# Minibinder variants against a Clostridiaceae methionyl-tRNA formyltransferase

The target is methionyl-tRNA formyltransferase from Clostridiaceae, possibly a single domain of it.

Target sequence: GKICGVKQQSDGSSYVQMLNKQMAKINWNDSSINIHNLIRGLSSWPYKNINSWPTAHTYYKDIPIKIFKSKSLEANIIKPPGYIIDANNEGITVATNNGILIIEILQFLGGKPLEVKEFLKGNKIEKGIVLS

Starting binder: MSEYEKILEKLKKLLEKGKTITKEQLEEYRKEVREVASMPSFDKKMMFLFQQILIVLAGKKGLPDEELDVLKEEFFKKIEEQQ

Predicted starting complex, target first:
């Protein structure tokens, strides 16, 4: 059809955007299964050109990172939720309230989505940092 | 209320019941998701409601991972075509 400018939005536009951001922030006090399901539910990987999609995210040293793929494992870990247990070619292993979450694909602010194996070739993730 | 909003309200009600999805609920989800995915365009309200549906579906027991992947693929392909 003819270009008539801006697509009409409902009255709830600002409210909708706020809810998306709140729902997409990872709560490490949740179980690893719940966090994994949030990640896989919101992940657009491997699709390109998905603008303005709220991806599951967390903060590493106050830098936002988006998480696109993960794995949840049962584990009895005595570490605070969000604690980075390890970072290697298998992924970044993070403590949760119940089980561990292994981050497999992430994107730092200013970067592109990368498998952790590829990300670690040029970046360092410090064990013991607590994601927030 | 638009037809799109009615579909999404129905899906929301189905997703708020129990922790396990039945075969009948899954077939109803598939039908409704395909209807929304066939619409010619998405707006931010539709994207938000899809996000809610995907998050809840991902958390349901009884929904196989491959079924979630199929639904996501149909949805994201539609969004990609519109951008």
């Amino acid at each position: 059809g003819k270009i008539c400018g801006v697509k009409q939005q409902s009255d709830g536009s600002s409210y909708v955007q706020m809810l998306n951001k709140q729902m997409a922030k990872i709560n490490w006090n949740d179980s690893s299964i719940n966090i994994h399901n949030l990640i896989r539910g919101l992940s657009s990987w491997p699709y390109k050109n998905i603008n303005s999609w709220p991806t599951a995210h967390t903060y590493y040293k106050d830098i936002p990172i988006k998480i696109f793929k993960s794995k949840s494992l049962e584990a009895n870990i005595i570490k605070p939720p969000g604690y980075i247990i390890d970072a290697n070619n298998e992924g970044i292993t993070v403590a949760t309230n119940n089980g561990i979450l292994i981050i497999e694909i992430l994107q730092f602010l200013g970067g592109k989505p990368l498998e952790v194996k590829e990300f670690l070739k040029g970046n360092k993730i410090e064990k013991g940092i607590v994601l927030s | 209320m638009s037809e799109y909003e009615k579909i999404l309200e129905k899906l929301k009600k189905l997703l708020e019941k129990g922790k396990t999805i039945t075969k009948e609920q899954l077939e109803e989800y598939r039908k409704e998701v395909r209807e929304v995915a066939s619409m010619p365009s998405f707006d931010k309200k539709m994207m938000f409601l899809f996000q809610q549906i995907l998050i809840v579906l991902a958390g349901k027991k009884g929904l196989p991972d491959e079924e979630l992947d199929v639904l996501k693929e149909e949805f994201f392909k539609k969004i990609e075509e519109q951008q």

All structures and effects described here come from computational prediction, not from measurement.

## Helices 3 and 4 around target R40

A58→R/K72→F gives a poorer predicted binder than the starting design, which serves as the reference. Binder A58, in helix 3, makes backbone hydrogen bonds to target N37 and R40, while K72, in helix 4, bonds to the backbone of target R40 and S43. The variant has no reliable placement on the target. Arginine may crowd the alanine's position, and a phenylalanine side chain cannot donate lysine's hydrogen bonds.

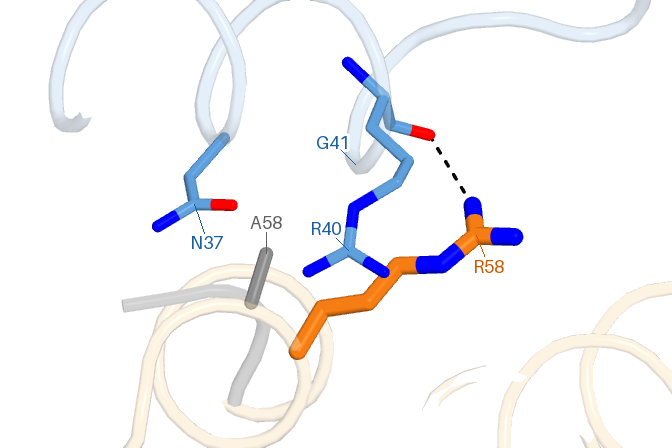
A58→R beside target N37, R40 and G41, with the old side chain in gray, the new one in orange and target residues in blue. Throughout, dashed lines are the polar contacts of just the one model drawn; the discussion ignores those that don't recur across predictions.

For D65→F/E73→M, the predicted effect is negative. Both substitutions remove acids from helix 4: D65 forms a salt bridge with target R40, and E73 lies against target Y47. The model cannot settle on a binding mode, plausibly because R40 loses its charge partner, although the substitutions are not tested apart.

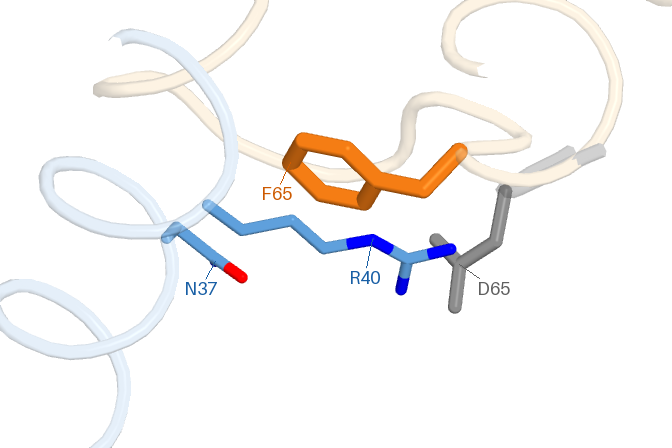
D65→F with target N37 and R40.

F42→Y/L68→F/K72→F/I79→F is predicted to diminish binding. Binder F42 is a loop residue with no consistent target contact. In helix 4, L68 rests on target R40 and I79 on target I50, and K72 supplies its backbone bonds. Three new rings along this helix may be too bulky, but the variant's position is too uncertain to tell.

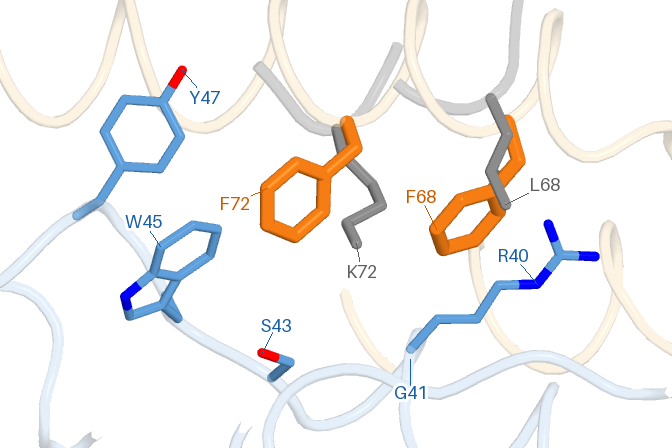
K72→F and L68→F with target R40, G41, S43, W45 and Y47.

With L54→Q/A58→W/K72→Y/Q83→T, the modelled interface deteriorates and no dependable arrangement emerges. Binder L54 normally covers target G41 and W53, and the terminal Q83 bonds to the backbone of target N49. The variant puts a polar group at a hydrophobic contact and large rings at both A58 and K72, so several causes are possible.

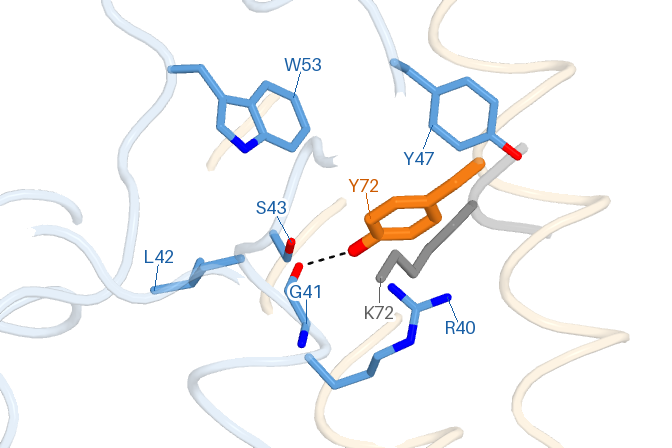
K72→Y with target R40, G41, L42, S43, Y47 and W53.

F42→Y/A58→G makes a poorer predicted binder, again without a well-defined complex. Binder F42 has no regular contact to lose, which casts suspicion on position 58. Glycine lacks the methyl group that alanine can set against target N37, and it tends to loosen helices, perhaps disturbing the backbone bonds here.

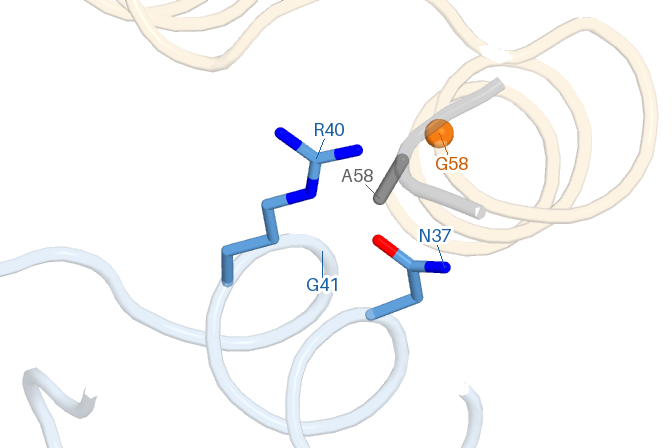
A58→G with target N37, R40 and G41.

The predicted effect of I55→L/D65→I/F76→S/K77→W is negative. In the reference, binder I55 touches target L42, D65 pairs with target R40, K77 lies on target Y47, and F76 sits among target S43, S44, Y47, I50 and W53. The variant finds no convincing fit. Giving up both the salt bridge and a well-surrounded aromatic ring is a likely reason.

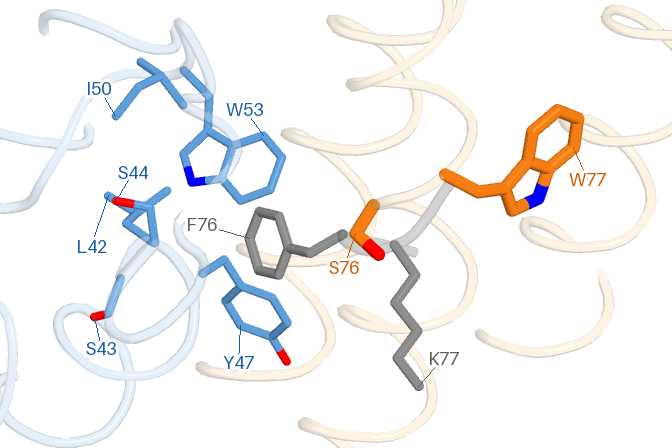
F76→S and K77→W with target L42, S43, S44, Y47, I50 and W53.

## Helix 3 and the neighbouring segments

K44→D/Q51→S is predicted to boost binding, and this variant becomes the reference. At the start of helix 3, K44 has no consistent partner, whereas D44 hydrogen-bonds to target S52. Binder S51 keeps the glutamine's contacts with target W53 and P54 but gives up target L42 and a hydrogen bond to target N20. The new bond may help, or the smaller serine may let the helix seat better; the pair does not separate these explanations.

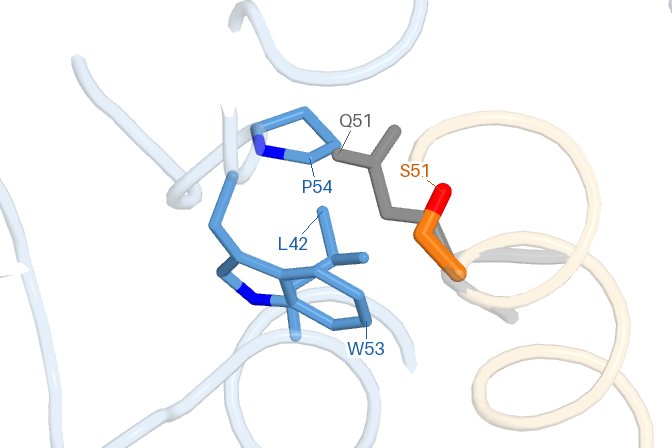
Q51→S with target L42, W53 and P54, the old binder superimposed on the new pose.

Under I55→W/G59→N/P64→S/F76→L, the modelled interface deteriorates sharply, and the binder can no longer be placed with confidence. Binder G59 and P64 only graze target N37 and R40, respectively. The larger stakes appear to be I55, on target L38 and L42, and F76, beside target Y47, I50 and W53. Tryptophan may overfill the first site while leucine underfills the second.

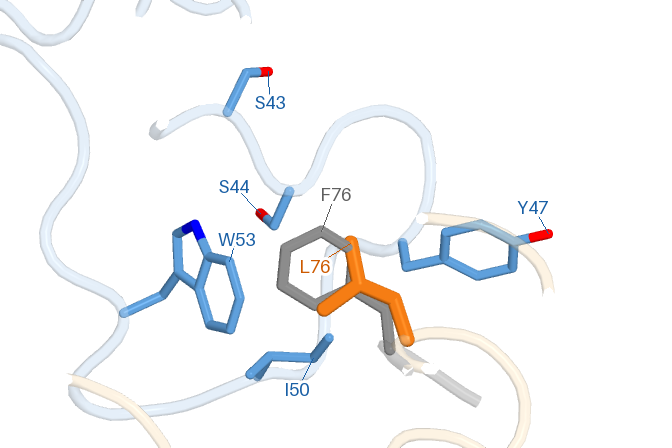
F76→L with target S43, S44, Y47, I50 and W53.

F48→Y/S51→I/Q52→K/L54→V yields a poorer predicted binder. In the reference, these helix 3 positions meet target N20 (F48), W53 and P54 (S51), M23 (Q52, faintly), and G41 and W53 (L54). None of the replacements holds a lasting contact. The binder shifts, and its A58 also loses the backbone bond to target R40. The β-branched isoleucine and valine may fit badly near target W53, but no single substitution can be blamed.

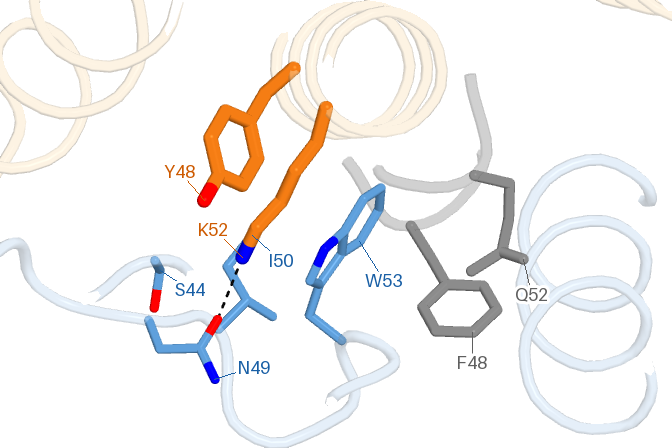
F48→Y and Q52→K with target S44, N49, I50 and W53, the old binder superimposed on the new pose.

L63→Y/K77→V has a negative predicted effect. Binder L63, in the loop before helix 4, makes a backbone hydrogen bond to target R40 that Y63 does not retain. V77, shorter than lysine, only skims target Y47. Binder E80 gains a bond to the backbone of target K48, but F76 loses target S43, and Q83 loses target I50 and N51. Helix 4 seems less well seated overall.

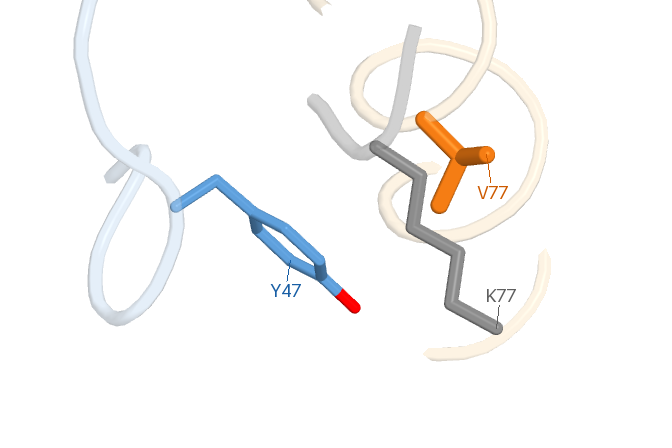
K77→V with target Y47.

L8→S/A58→W is predicted to diminish binding. Position 8, in helix 1, makes no regular target contact as either residue, though serine could weaken the binder's own fold. W58 leans on target L38 in place of the alanine's contacts with target N37 and R40. The binder moves, and its F48 and S51 leave their partners, suggesting that the indole cannot fit where alanine does.

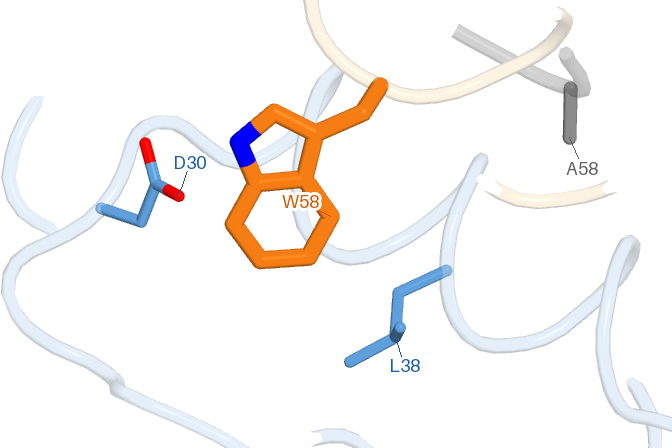
A58→W with target D30 and L38, the old binder superimposed on the new pose.

## Contacts from target M23 to I50 and W53

With Q52→K/I79→L, the modelled interface improves, and the variant becomes the reference. Binder Q52 only brushes target M23, whereas K52 packs against it, probably through its long aliphatic stem. L79 preserves the contact with target I50. Elsewhere, binder E80 gains a bond to the backbone of target K48, and A58 loses touch with target N37. The earlier setback involving Q52→K therefore probably reflects the substitutions that accompanied it.

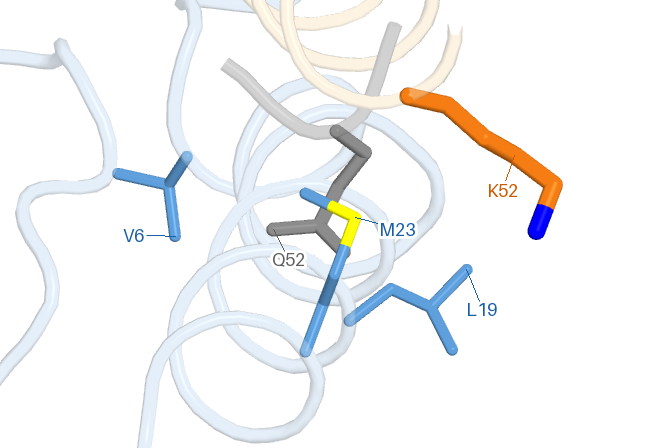
Q52→K with target V6, L19 and M23.

A58→M/L68→Q produces a much poorer predicted binder, with no trustworthy docking. Both original residues lie against target R40, and A58 also bonds to its backbone. Methionine needs more room than alanine, and glutamine offers a less hydrophobic surface than leucine. Every replacement of A58 tried, larger or smaller, accompanies a predicted loss, although none is tested alone.

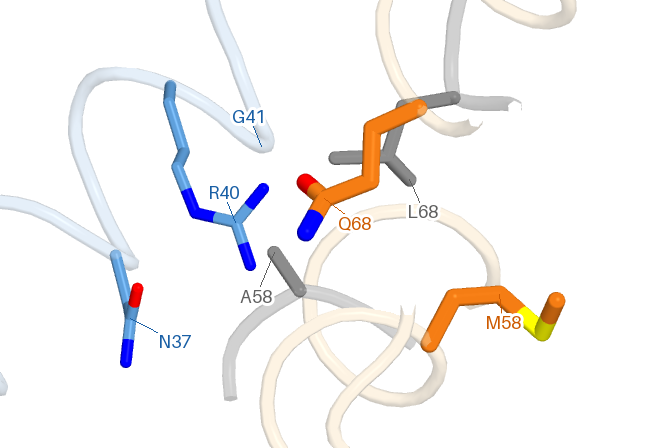
A58→M and L68→Q with target N37, R40 and G41, the variant superimposed on the earlier design's pose.

For K45→E/M47→I/F48→Y/G62→K, the predicted effect is positive, and all four substitutions pass into the reference. Binder E45 rests on target V16, which the lysine only grazes. I47 keeps the methionine's contact with target W53 and adds target P54. Y48 covers the same target residues as phenylalanine: V16, L19, N20 and M23. K62 drops the glycine's faint contact with target R40, while A58 regains target N37. Fuller packing at the start of helix 3 plausibly explains the gain, though the credit cannot be divided.

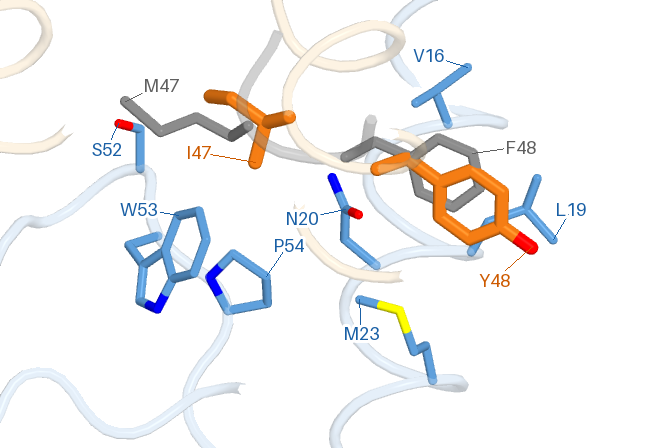
F48→Y and M47→I with target V16, L19, N20, M23, S52, W53 and P54.

## The hydrophobic face of helix 3 and its polar edges

F50→V/I55→L is predicted to diminish binding greatly, leaving the binder's location unresolved. Binder F50 lies against target W53, and I55 fits among target M23, L38 and L42. Valine removes an aromatic partner for the tryptophan, and leucine moves the side-chain branch point. Both residues stay hydrophobic, so size or shape probably matters at one or both sites.

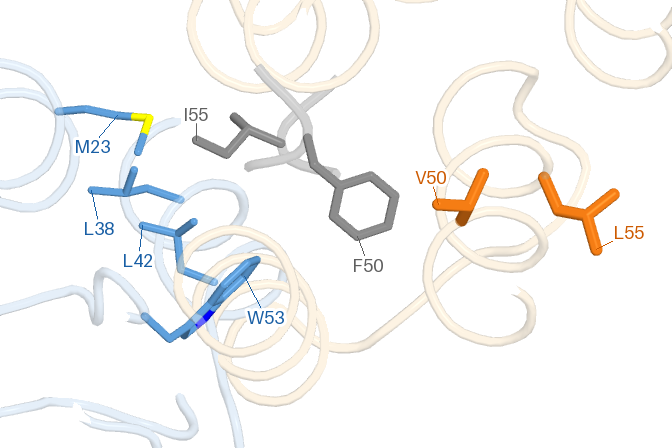
I55→L and F50→V with target M23, L38, L42 and W53, the variant superimposed on the earlier design's pose.

The modelled interface deteriorates markedly with E45→V/L54→N. Binder V45 loses the glutamate's contact with target V16, and N54 keeps target G41 but no longer meets target W53. A new salt bridge between binder E80 and target K48 does not compensate. As with glutamine and valine at position 54, the result is consistent with a need for leucine's hydrophobic reach.

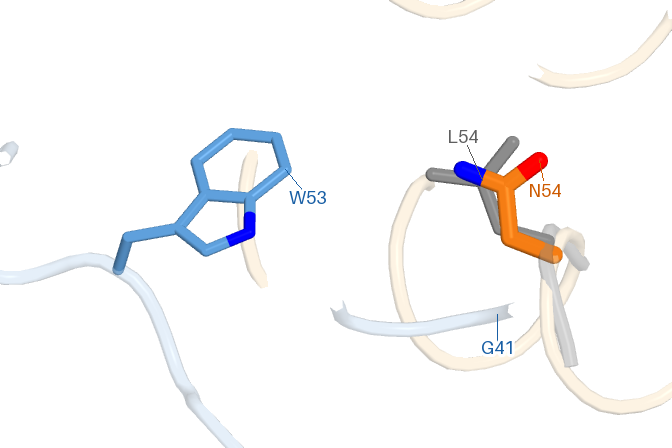
L54→N with target G41 and W53.

D44→N/Y48→F/D65→E/K72→Y gives a far poorer predicted binder, and no credible complex forms in the model. In the reference, D44 touches target V16 and now hydrogen-bonds to target Q17, Y48 lies along the same target helix, and D65 pairs with target R40. K72 bonds to the backbone of target R40, G41 and S43. The first three substitutions are conservative, and phenylalanine at 48 works in earlier references. Losing the K72 amine is thus the leading suspect, as every variant with a ring there fares worse.

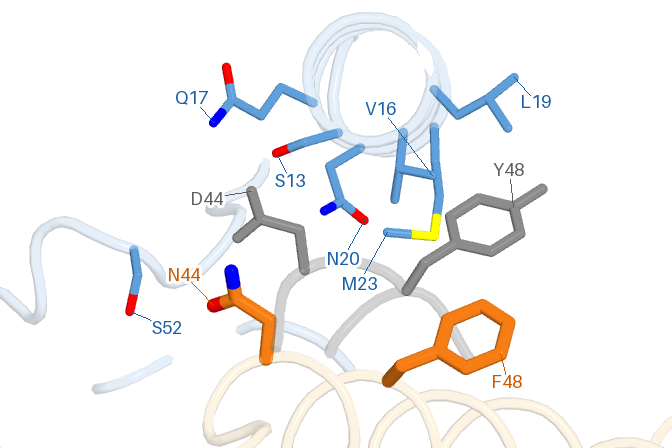
Y48→F and D44→N with target S13, V16, Q17, L19, N20, M23 and S52, the variant superimposed on the earlier design's pose.

## The interface as a whole

The best design carries K44→D/K45→E/M47→I/F48→Y/Q51→S/Q52→K/G62→K/I79→L. It is a far better predicted binder than the starting design, and its interface is modelled with confidence.

Final binder: MSEYEKILEKLKKLLEKGKTITKEQLEEYRKEVREVASMPSFDDEMIYLFSKILIVLAGKKKLPDEELDVLKEEFFKKLEEQQ

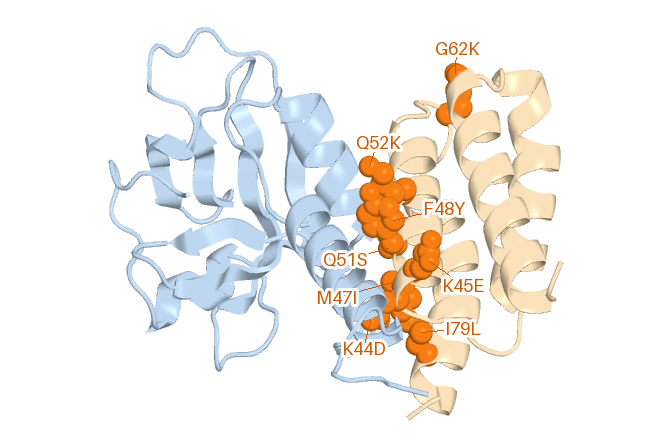
The whole final complex, with the target in pale blue, the binder in pale orange and side chains that differ from the start as orange spheres.

The predictions favor a binder that surrounds target W53 with hydrophobic side chains: I47, F50 and L54 from helix 3, and F75 and F76 from helix 4. Binder F76 and L79 also cover target I50, and the branched I55 fits against target M23, L38 and L42. Along the target helix from V16 to M23, the preferred combination is an aromatic residue at binder position 48, acids at 44 and 45, a small serine at 51 and a long lysine at 52.

Around target R40, the predictions favor alanine at binder position 58, leucines at 63 and 68, aspartate at 65 for the salt bridge, and lysine at 72 to donate hydrogen bonds to the target backbone. They argue against bulk or glycine at 58, rings at 72, loss of the acid at 65, polar or shorter residues at 54, and smaller side chains at 50 or 76. Because every variant combines substitutions, these position-by-position preferences remain inferences.